Student: The target is a carrier domain-containing protein from Actinomycetes.

Target sequence: MTAGSGLPEQSEIELWLLGRLAFYLQCSEDDIDPGAPLAEMGMDSVYAVTLAGDIEDAYSLEVDPTLAWDYPTARAIAGFLHGNLTAAAVEDVR

Starting nanobody sequence: DVQLVESGGGLVHPGGSLRLSCAASGRTKGILSMGWFRQAPGKDREFVAAILWINDITYYADSVQGRFTISRDNDKNSVYLQMNSLKPEDTAVYYCAAIKLSLSEGYGTSERYWGRGTQVTVSS

The two are predicted to dock like this:
């Protein structure tokens, strides 16, 4: 069982995102619905830039600060990150 | 954008060892992985080994599994390939490679960078 082994699962990325969002918004992770639009929770351009930077540091990649507008929920961002990390790992061995 | 410089190649007898190094410089932010490919005369370039910065996940070609070990330093700027139990079939130019992953405008883009290569010759 080796393909994709050791890469973070989508659920792990989602939980990590909820933690970062809770920190930015000064609330509990339990208060954040992963499917709720981030803009409705008070997410602004400063937090979008901060989130992009935190993702870059945690996952060793470059992220455009506009990510949250293209993927406006924690769940959508997690799916996008997971999909791209998985695809890049496959490209690495070709 | 990213420059990769290999070193450590040379001539060695069968059964010997070599350690290759690759240093990355330039715009290195976003490098997700680094690794090694090789190309013998008259053959296609083939994958040897790679390491991802996420959890130090490593991959090896079957032909080198158990003989070669890839590693990196803590600052993500250098990778190393320890090559043990070398065989004449390992003779090739070894190229360092790096992948940058960028997430922009709703999609991901990966870019691969190559070094100039270092010659490894295994001969009696």
């Amino acid at each position: 069982m080796t393909a994709g082994s050791g890469l973070p699962e989508q659920s792990e990325i989602e939980l990590w995102l909820l933690g970062r969002l809770a920190f930015y918004l000064q609330c509990s992770e339990d208060d954040i619905d992963p499917g709720a639009p981030l803009a409705e929770m008070g997410m602004d351009s400063v937090y979008a830039v901060t989130l992009a930077g935190d993702i870059e540091d945690a996952y060793s990649l470059e992220v455009d600060p506009t990510l949250a507008w293209d993927y406006p929920t924690a769940r959508a961002i997690a799916g996008f990150l997971h999909g791209n990390l998985t695809a890049a790992a496959v490209e690495d061995v070709r | 954008d990213v420059q990769l410089v290999e070193s450590g190649g040379g001539l060695v007898h069968p059964g010997g060892s070599l350690r290759l190094s690759c240093a990355a410089s330039g715009r290195t932010k976003g490098i997700l992985s680094m690794g090694w490919f090789r190309q013998a005369p008259g053959k296609d370039r083939e994958f040897v080994a790679a390491i991802l910065w996420i959890n130090d996940i490593t991959y090896y070609a079957d032909s080198v599994q158990g003989r070669f070990t890839i590693s990196r330093d803590n600052d993500k700027n250098s990778v190393y390939l320890q090559m043990n139990s070398l065989k004449p079939e390992d003779t090739a130019v070894y190229y360092c490679a790096a992948i940058k992953l960028s997430l922009s405008e709703g999609y991901g883009t990966s870019e691969r960078y190559w070094g100039r290569g270092t010659q490894v010759t295994v001969s009696s």

All structures and effects on binding here are computed estimates, untested by experiment.

The binder's Lys29, in CDR1, forms a salt bridge with target Glu56, and Ser110, in CDR3, grazes target Glu91. Does Lys29Arg+Ser110Thr make binding less effective?

Tutor: Yes, it is predicted to be far less effective, so the starting sequence remains the working design. No reliable bound arrangement emerges, and neither mutation can be singled out.

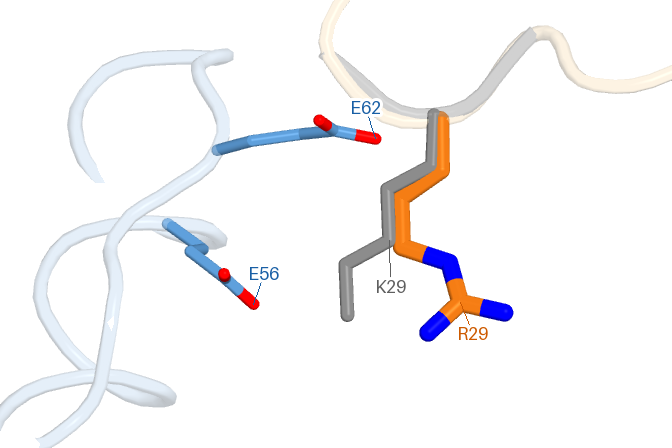
Lys29Arg is overlaid on the earlier pose, with the old side chain gray, the new one orange, and target Glu56 and Glu62 blue. In every panel, a dashed line is a polar contact in that particular model; a bond that most other predictions lack is treated as absent in the text.

Student: Gly30 in CDR1 lightly touches target Ser60, Leu61 and Glu62. Does the Gly30Arg variant bind more tightly or more loosely?

Tutor: Far more loosely, the prediction says, with no dependable pose. A long, charged side chain may be hard to accommodate here in this design.

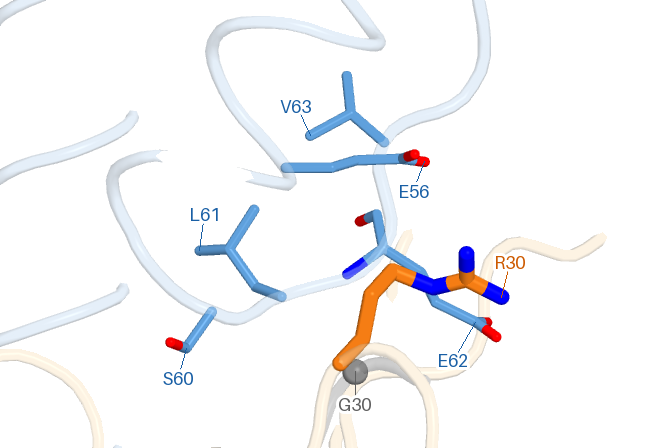
Gly30Arg is overlaid on the earlier pose near target Glu56, Ser60, Leu61 and Glu62.

Student: In CDR3, Leu101 rests against target Leu61, Asn84 and Leu85 and pairs backbones with Glu62. The binder's Arg112 hydrogen-bonds to the target backbone at Glu91 and Arg94. Is Leu101Met+Arg112Gly less sticky?

Tutor: Yes, it is predicted to be much less sticky, and its placement is uncertain. Losing either leucine's branched shape or arginine's hydrogen bonds could be responsible.

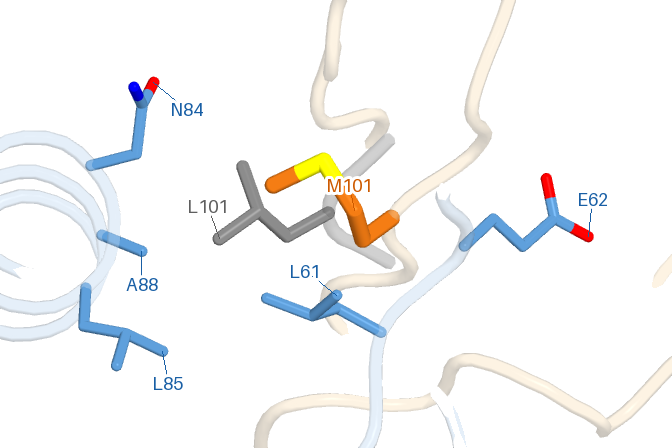
Leu101Met is overlaid on the earlier pose beside target Leu61, Asn84 and Leu85.

Student: Ile57 in CDR2 contacts target Gly6 and Leu7. In CDR3, Ser102 hydrogen-bonds to target Glu62, and Glu105 brushes target Asp70. Does Ile57Val+Ser102Thr+Glu105Arg make binding less effective?

Tutor: No, it is predicted to be about equally effective, and it is not kept. Arg105 gains a salt bridge to target Asp70, but Val57 loses target Leu7, and Thr102 touches target Glu62 without the hydrogen bond. Gains and losses may cancel.

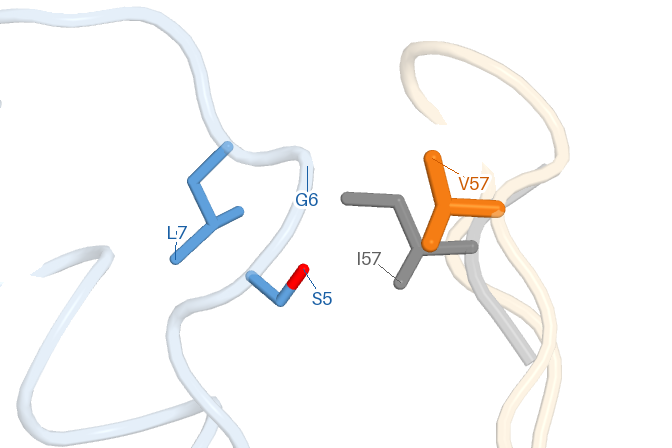
Ile57Val is shown with target Ser5, Gly6 and Leu7.

Student: In CDR2, Leu52 touches target Ala89, and Ile54 touches target Leu7, Pro8 and Leu85. In CDR3, Gly106's backbone hydrogen-bonds to target Asp70 and Tyr71. Does Leu52His+Ile54Val+Gly106Lys tighten or loosen binding?

Tutor: It loosens predicted binding greatly, leaving no credible pose. Reduced hydrophobic contact or the loss of glycine's flexibility could contribute.

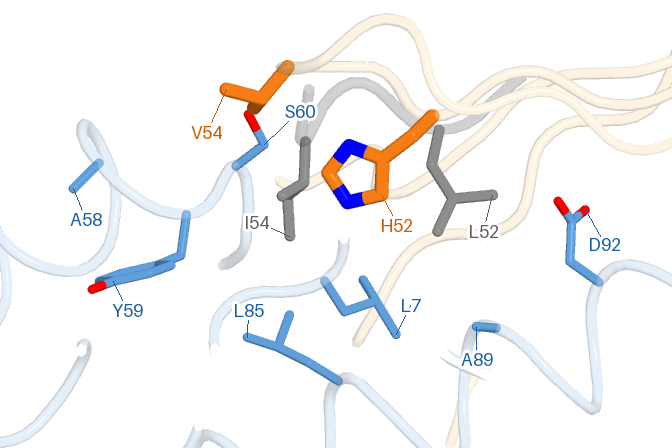
Leu52His+Ile54Val is overlaid on the earlier pose near target Leu7, Leu85 and Ala89.

Student: Lys29 pairs with target Glu56, and the binder's Tyr59, in CDR2, lies against target Val93. Is Lys29Ile+Tyr59Met less sticky?

Tutor: Yes, far less in the prediction, with no settled placement. Isoleucine cannot form the salt bridge and methionine lacks the aromatic ring, so either may matter.

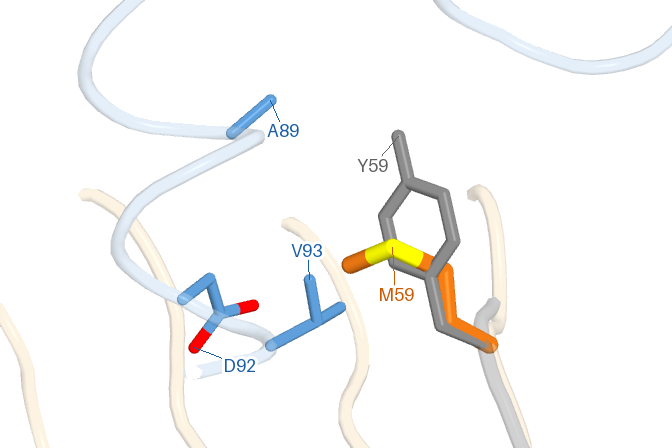
Tyr59Met is overlaid on the earlier pose near target Ala89, Asp92 and Val93.

Student: Leu101 sits among target Leu61, Asn84 and Leu85. Does Leu101Tyr alone bind more tightly or more loosely?

Tutor: Much more loosely, as modeled. There is no trustworthy pose to inspect, but a rigid ring with a polar tip may fit this largely hydrophobic site poorly.

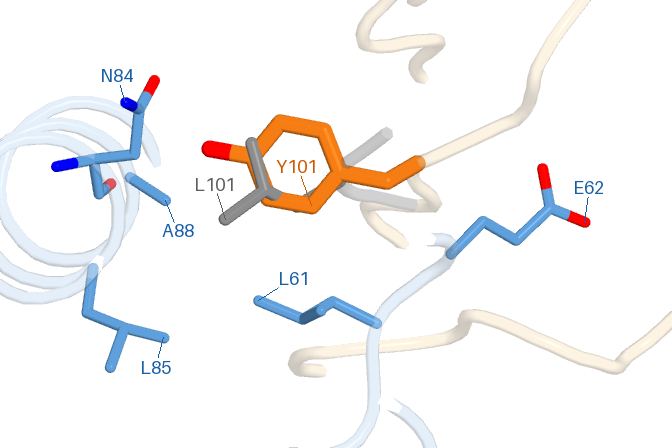
Leu101Tyr is overlaid on the earlier pose among target Leu61, Asn84 and Leu85.

Student: Leu32 in CDR1 contacts Leu85 on a target helix. Does Leu32Val make binding less effective?

Tutor: Yes, predicted binding is far weaker, with no convincing pose. Valine is also hydrophobic but shorter, so it may fail to reach the helix.

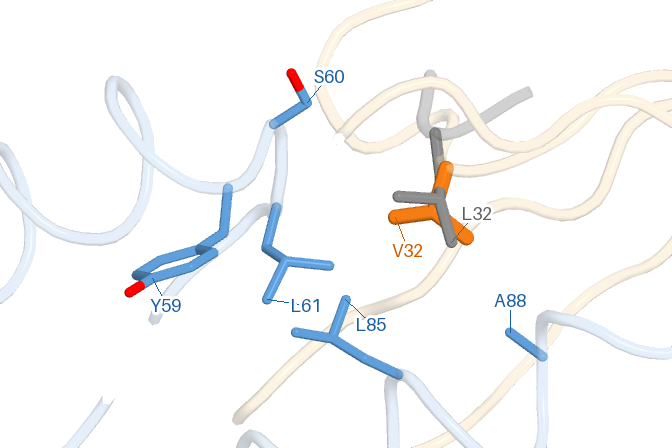
Leu32Val is shown with target Leu61, Leu85 and Ala88.

Student: Ser110 only skims target Glu91. Does Ser110Arg make the binder less sticky?

Tutor: No, it is expected to be about equally sticky, so the working design stays. Arg110 forms a salt bridge with target Glu91 and touches Ala87 and Ala88. The cost of immobilizing arginine and stripping away its water may offset those contacts.

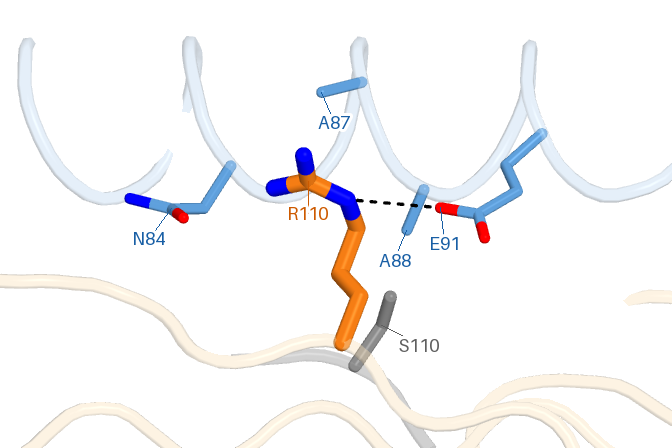
Ser110Arg is shown with target Ala87, Ala88 and Glu91.

Student: Leu32 and Leu101 both lean on target Leu85. Does Leu32Glu+Leu101Phe make binding less effective?

Tutor: Yes, far less effective by prediction, and the complex is poorly defined. A negative charge probably suits neither the hydrophobic patch nor its acidic surroundings, and the ring at 101 may also fit badly.

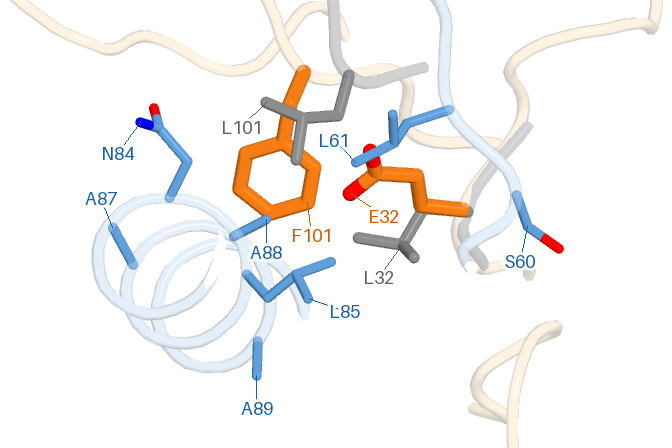
Leu32Glu+Leu101Phe is overlaid on the earlier pose near target Leu61, Leu85 and Ala88.

Student: Leu103 in CDR3 contacts target Leu61, Phe80 and Asn84 and pairs backbones with Glu62 and Asp64. The binder's Leu52 touches target Ala89, and Glu105 grazes target Asp70. Does Leu52Val+Leu103Tyr+Glu105Tyr bind more tightly or more loosely?

Tutor: Far more loosely in the prediction, without a reliable pose. Crowding at 103 is plausible, but the three effects cannot be separated.

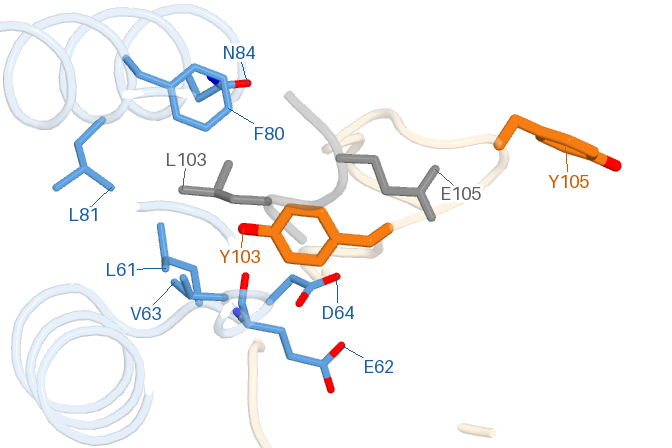
Leu103Tyr+Glu105Tyr is overlaid on the earlier pose near target Leu61, Asp64 and Phe80.

Student: Gly30 brushes the target's Ser60 to Glu62 stretch, while Leu103 nestles against target Leu61 and Phe80. Is Gly30Ser+Leu103Gly less sticky?

Tutor: Yes, it is computed to be much less sticky, with no clear placement. Glycine removes the hydrophobic side chain and may loosen the paired backbone, though Ser30 could contribute too.

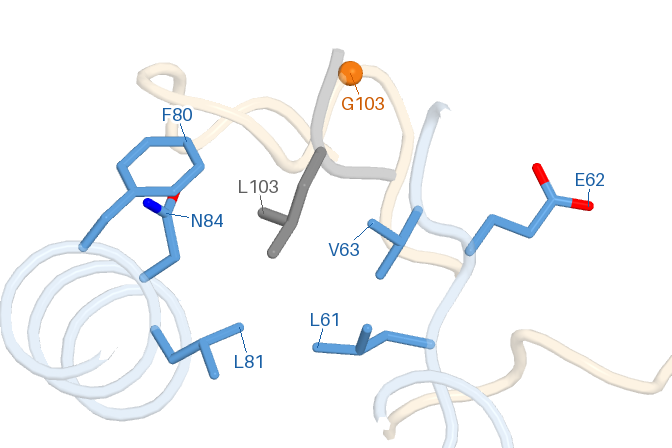
Leu103Gly is overlaid on the earlier pose beside target Leu61, Phe80 and Asn84.

Student: Does Leu103Phe alone, at that same contact with target Leu61, Phe80 and Asn84, make binding less effective?

Tutor: Yes, predicted binding falls sharply, and no dependable pose emerges. Hydrophobicity alone seems insufficient here, and leucine's size and shape probably matter.

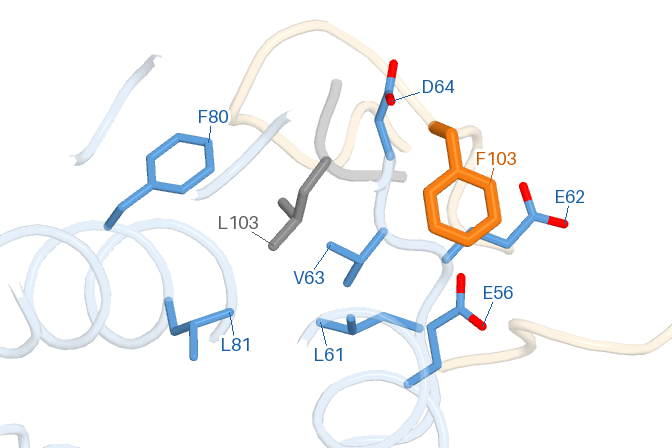
Leu103Phe is overlaid on the earlier pose near target Leu61, Val63 and Phe80.

Student: Leu32 rests on target Leu85. Does Leu32Phe bind more tightly or more loosely?

Tutor: Far more tightly, the prediction says, and it becomes the working design. Phe32 keeps target Leu85 and reaches Ala88 and Ala89, while the binder's Leu101 also gains target Ala88. The broad ring probably covers more of the helix's nonpolar face, consistent with the shorter valine faring poorly.

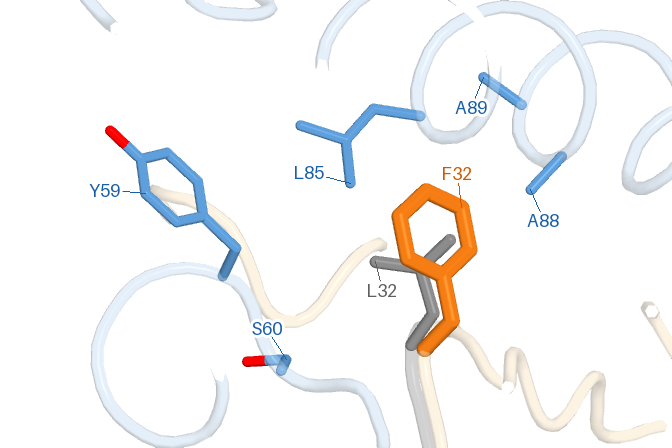
Leu32Phe is shown with target Leu85, Ala88 and Ala89.

Student: Leu101 now touches target Leu61, Leu85 and Ala88 and still pairs backbones with Glu62. Is Leu101Arg less sticky?

Tutor: Yes, it is predicted to be less sticky, so leucine stays. Arg101 keeps the backbone pairing and adds a hydrogen bond to target Asn84 and a salt bridge to Asp92, but loses Leu85. The binder's Tyr59 also loses contacts near the target's N-terminus. The new polar bonds apparently cannot replace leucine's hydrophobic fit.

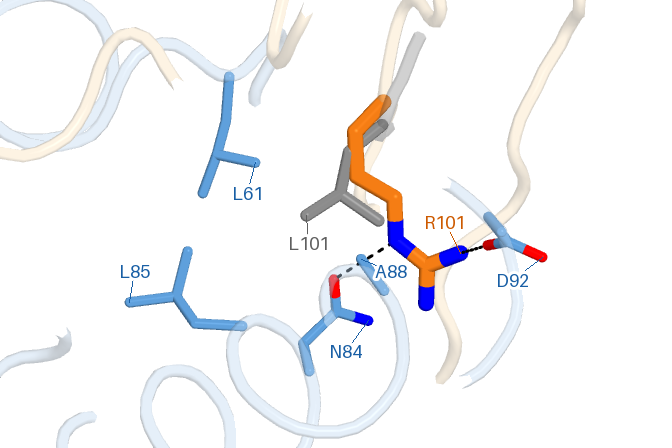
Leu101Arg is shown with target Asn84, Leu85 and Asp92.

Student: Gly30 makes only glancing contact with target Ser60 to Glu62, as Ser110 does with target Glu91. Does Gly30Arg+Ser110Thr make binding less effective?

Tutor: Yes, far less effective as modeled, so it is not kept. Arg30 forms salt bridges with target Glu56 and Asp57, and Thr110 hydrogen-bonds to target Glu91. Meanwhile Lys29 loses its bridge to target Glu56, and Phe32 loses target Ala89. These exchanges do not readily explain so large a drop.

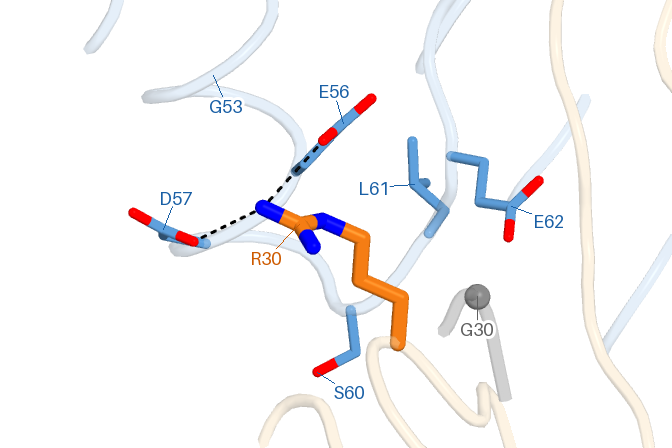
Gly30Arg is shown with target Glu56, Asp57, Leu61 and Glu62.

Student: Ile31 in CDR1 grazes target Ser60, and Leu103 contacts target Leu61, Val63, Phe80 and Asn84. Does Ile31Val+Leu103Gly tighten or loosen binding?

Tutor: It greatly loosens predicted binding, leaving no credible pose. As in the earlier variant with Gly103, an emptied hydrophobic site is a likely cause, though neither variant isolates it.

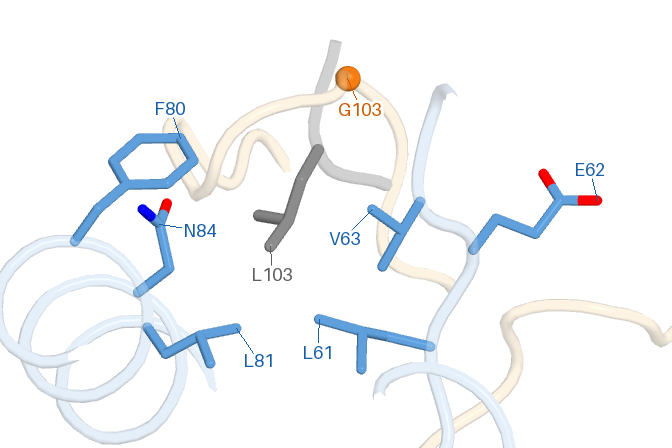
Leu103Gly is overlaid on the earlier pose among target Leu61, Val63, Phe80 and Asn84.

Student: Ile99 in CDR3 lies against target Glu91 and Asp92. Gly30 still skims target Ser60 to Glu62, and Ser110 skims target Glu91. Is Gly30Arg+Ile99Lys+Ser110Thr less sticky?

Tutor: No, it is predicted to be stickier, and all three mutations join the working design. Lys99 forms salt bridges with target Glu91 and Asp92 and hydrogen-bonds to the backbone of Ala88. Arg30 again bridges to target Glu56 and Asp57, and Thr110 bonds to target Glu91.

Only Ile99Lys separates this variant from Gly30Arg+Ser110Thr, so it makes the difference in this setting, probably by replacing a hydrophobic group with a positive charge beside two acids. Whether it would help alone is unknown.

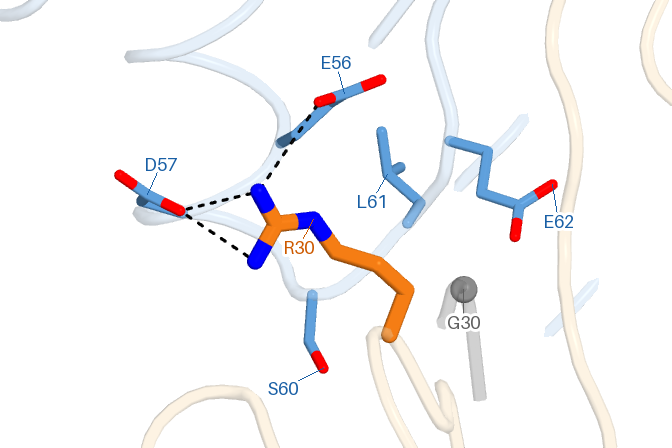
Gly30Arg is shown beside target Glu56, Asp57, Ser60 and Glu62.

Student: Ser102 hydrogen-bonds to target Glu62, and Tyr107, also in CDR3, lightly touches target Phe80 and Asn84. Does Ser102Ile+Tyr107Val make binding less effective?

Tutor: No, predicted binding improves, and both mutations are kept. Ile102 rests against target Glu62 without the hydrogen bond, and Val107 just brushes target Phe80. Leu101 gains target Asn84 and Leu103 gains target Val63, although Gly108 loses a backbone hydrogen bond to target Asn84. The loop may seat its leucines better, but neither mutation can be credited alone.

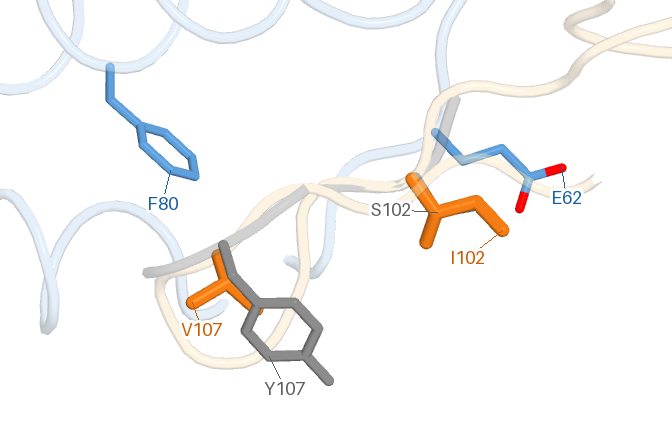
Ser102Ile+Tyr107Val is shown with target Glu62 and Phe80.

Student: Which design is best overall?

Tutor: The one carrying Gly30Arg+Leu32Phe+Ile99Lys+Ser102Ile+Tyr107Val+Ser110Thr. It is predicted to bind far better than the start, with a confidently modeled interface.

Its sequence: DVQLVESGGGLVHPGGSLRLSCAASGRTKRIFSMGWFRQAPGKDREFVAAILWINDITYYADSVQGRFTISRDNDKNSVYLQMNSLKPEDTAVYYCAAKKLILSEGVGTTERYWGRGTQVTVSS

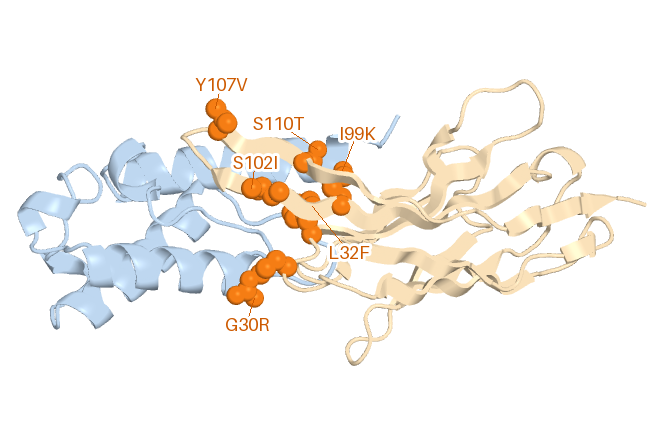
The final complex shows the target in pale blue and the binder in pale orange, with side chains that differ from the start as orange spheres.

Student: What does this target want from a binder?

Tutor: The predictions favor a closely fitted hydrophobic center. The binder's Leu101 and Leu103 cover the patch around target Leu61, Phe80 and Leu85, while their backbones pair with target Glu62 and Asp64. Every variant replacing either leucine fares worse, including single changes to aromatic rings. Binder position 32, in contrast, favors phenylalanine spread across target Leu85, Ala88 and Ala89.

Around that center, they favor well-placed positive charge, most clearly Lys99 facing target Glu91 and Asp92. Arg30, facing target Glu56 and Asp57, and Thr110 appear in improved designs only alongside Lys99. The branched, nonpolar Ile102 and Val107 are favored as a pair.

They argue against shortening or charging the side chain at 32, putting a ring or a charge at 101, and enlarging or removing the side chain at 103. An added salt bridge is not enough by itself, since several variants gain one without any improvement in predicted binding.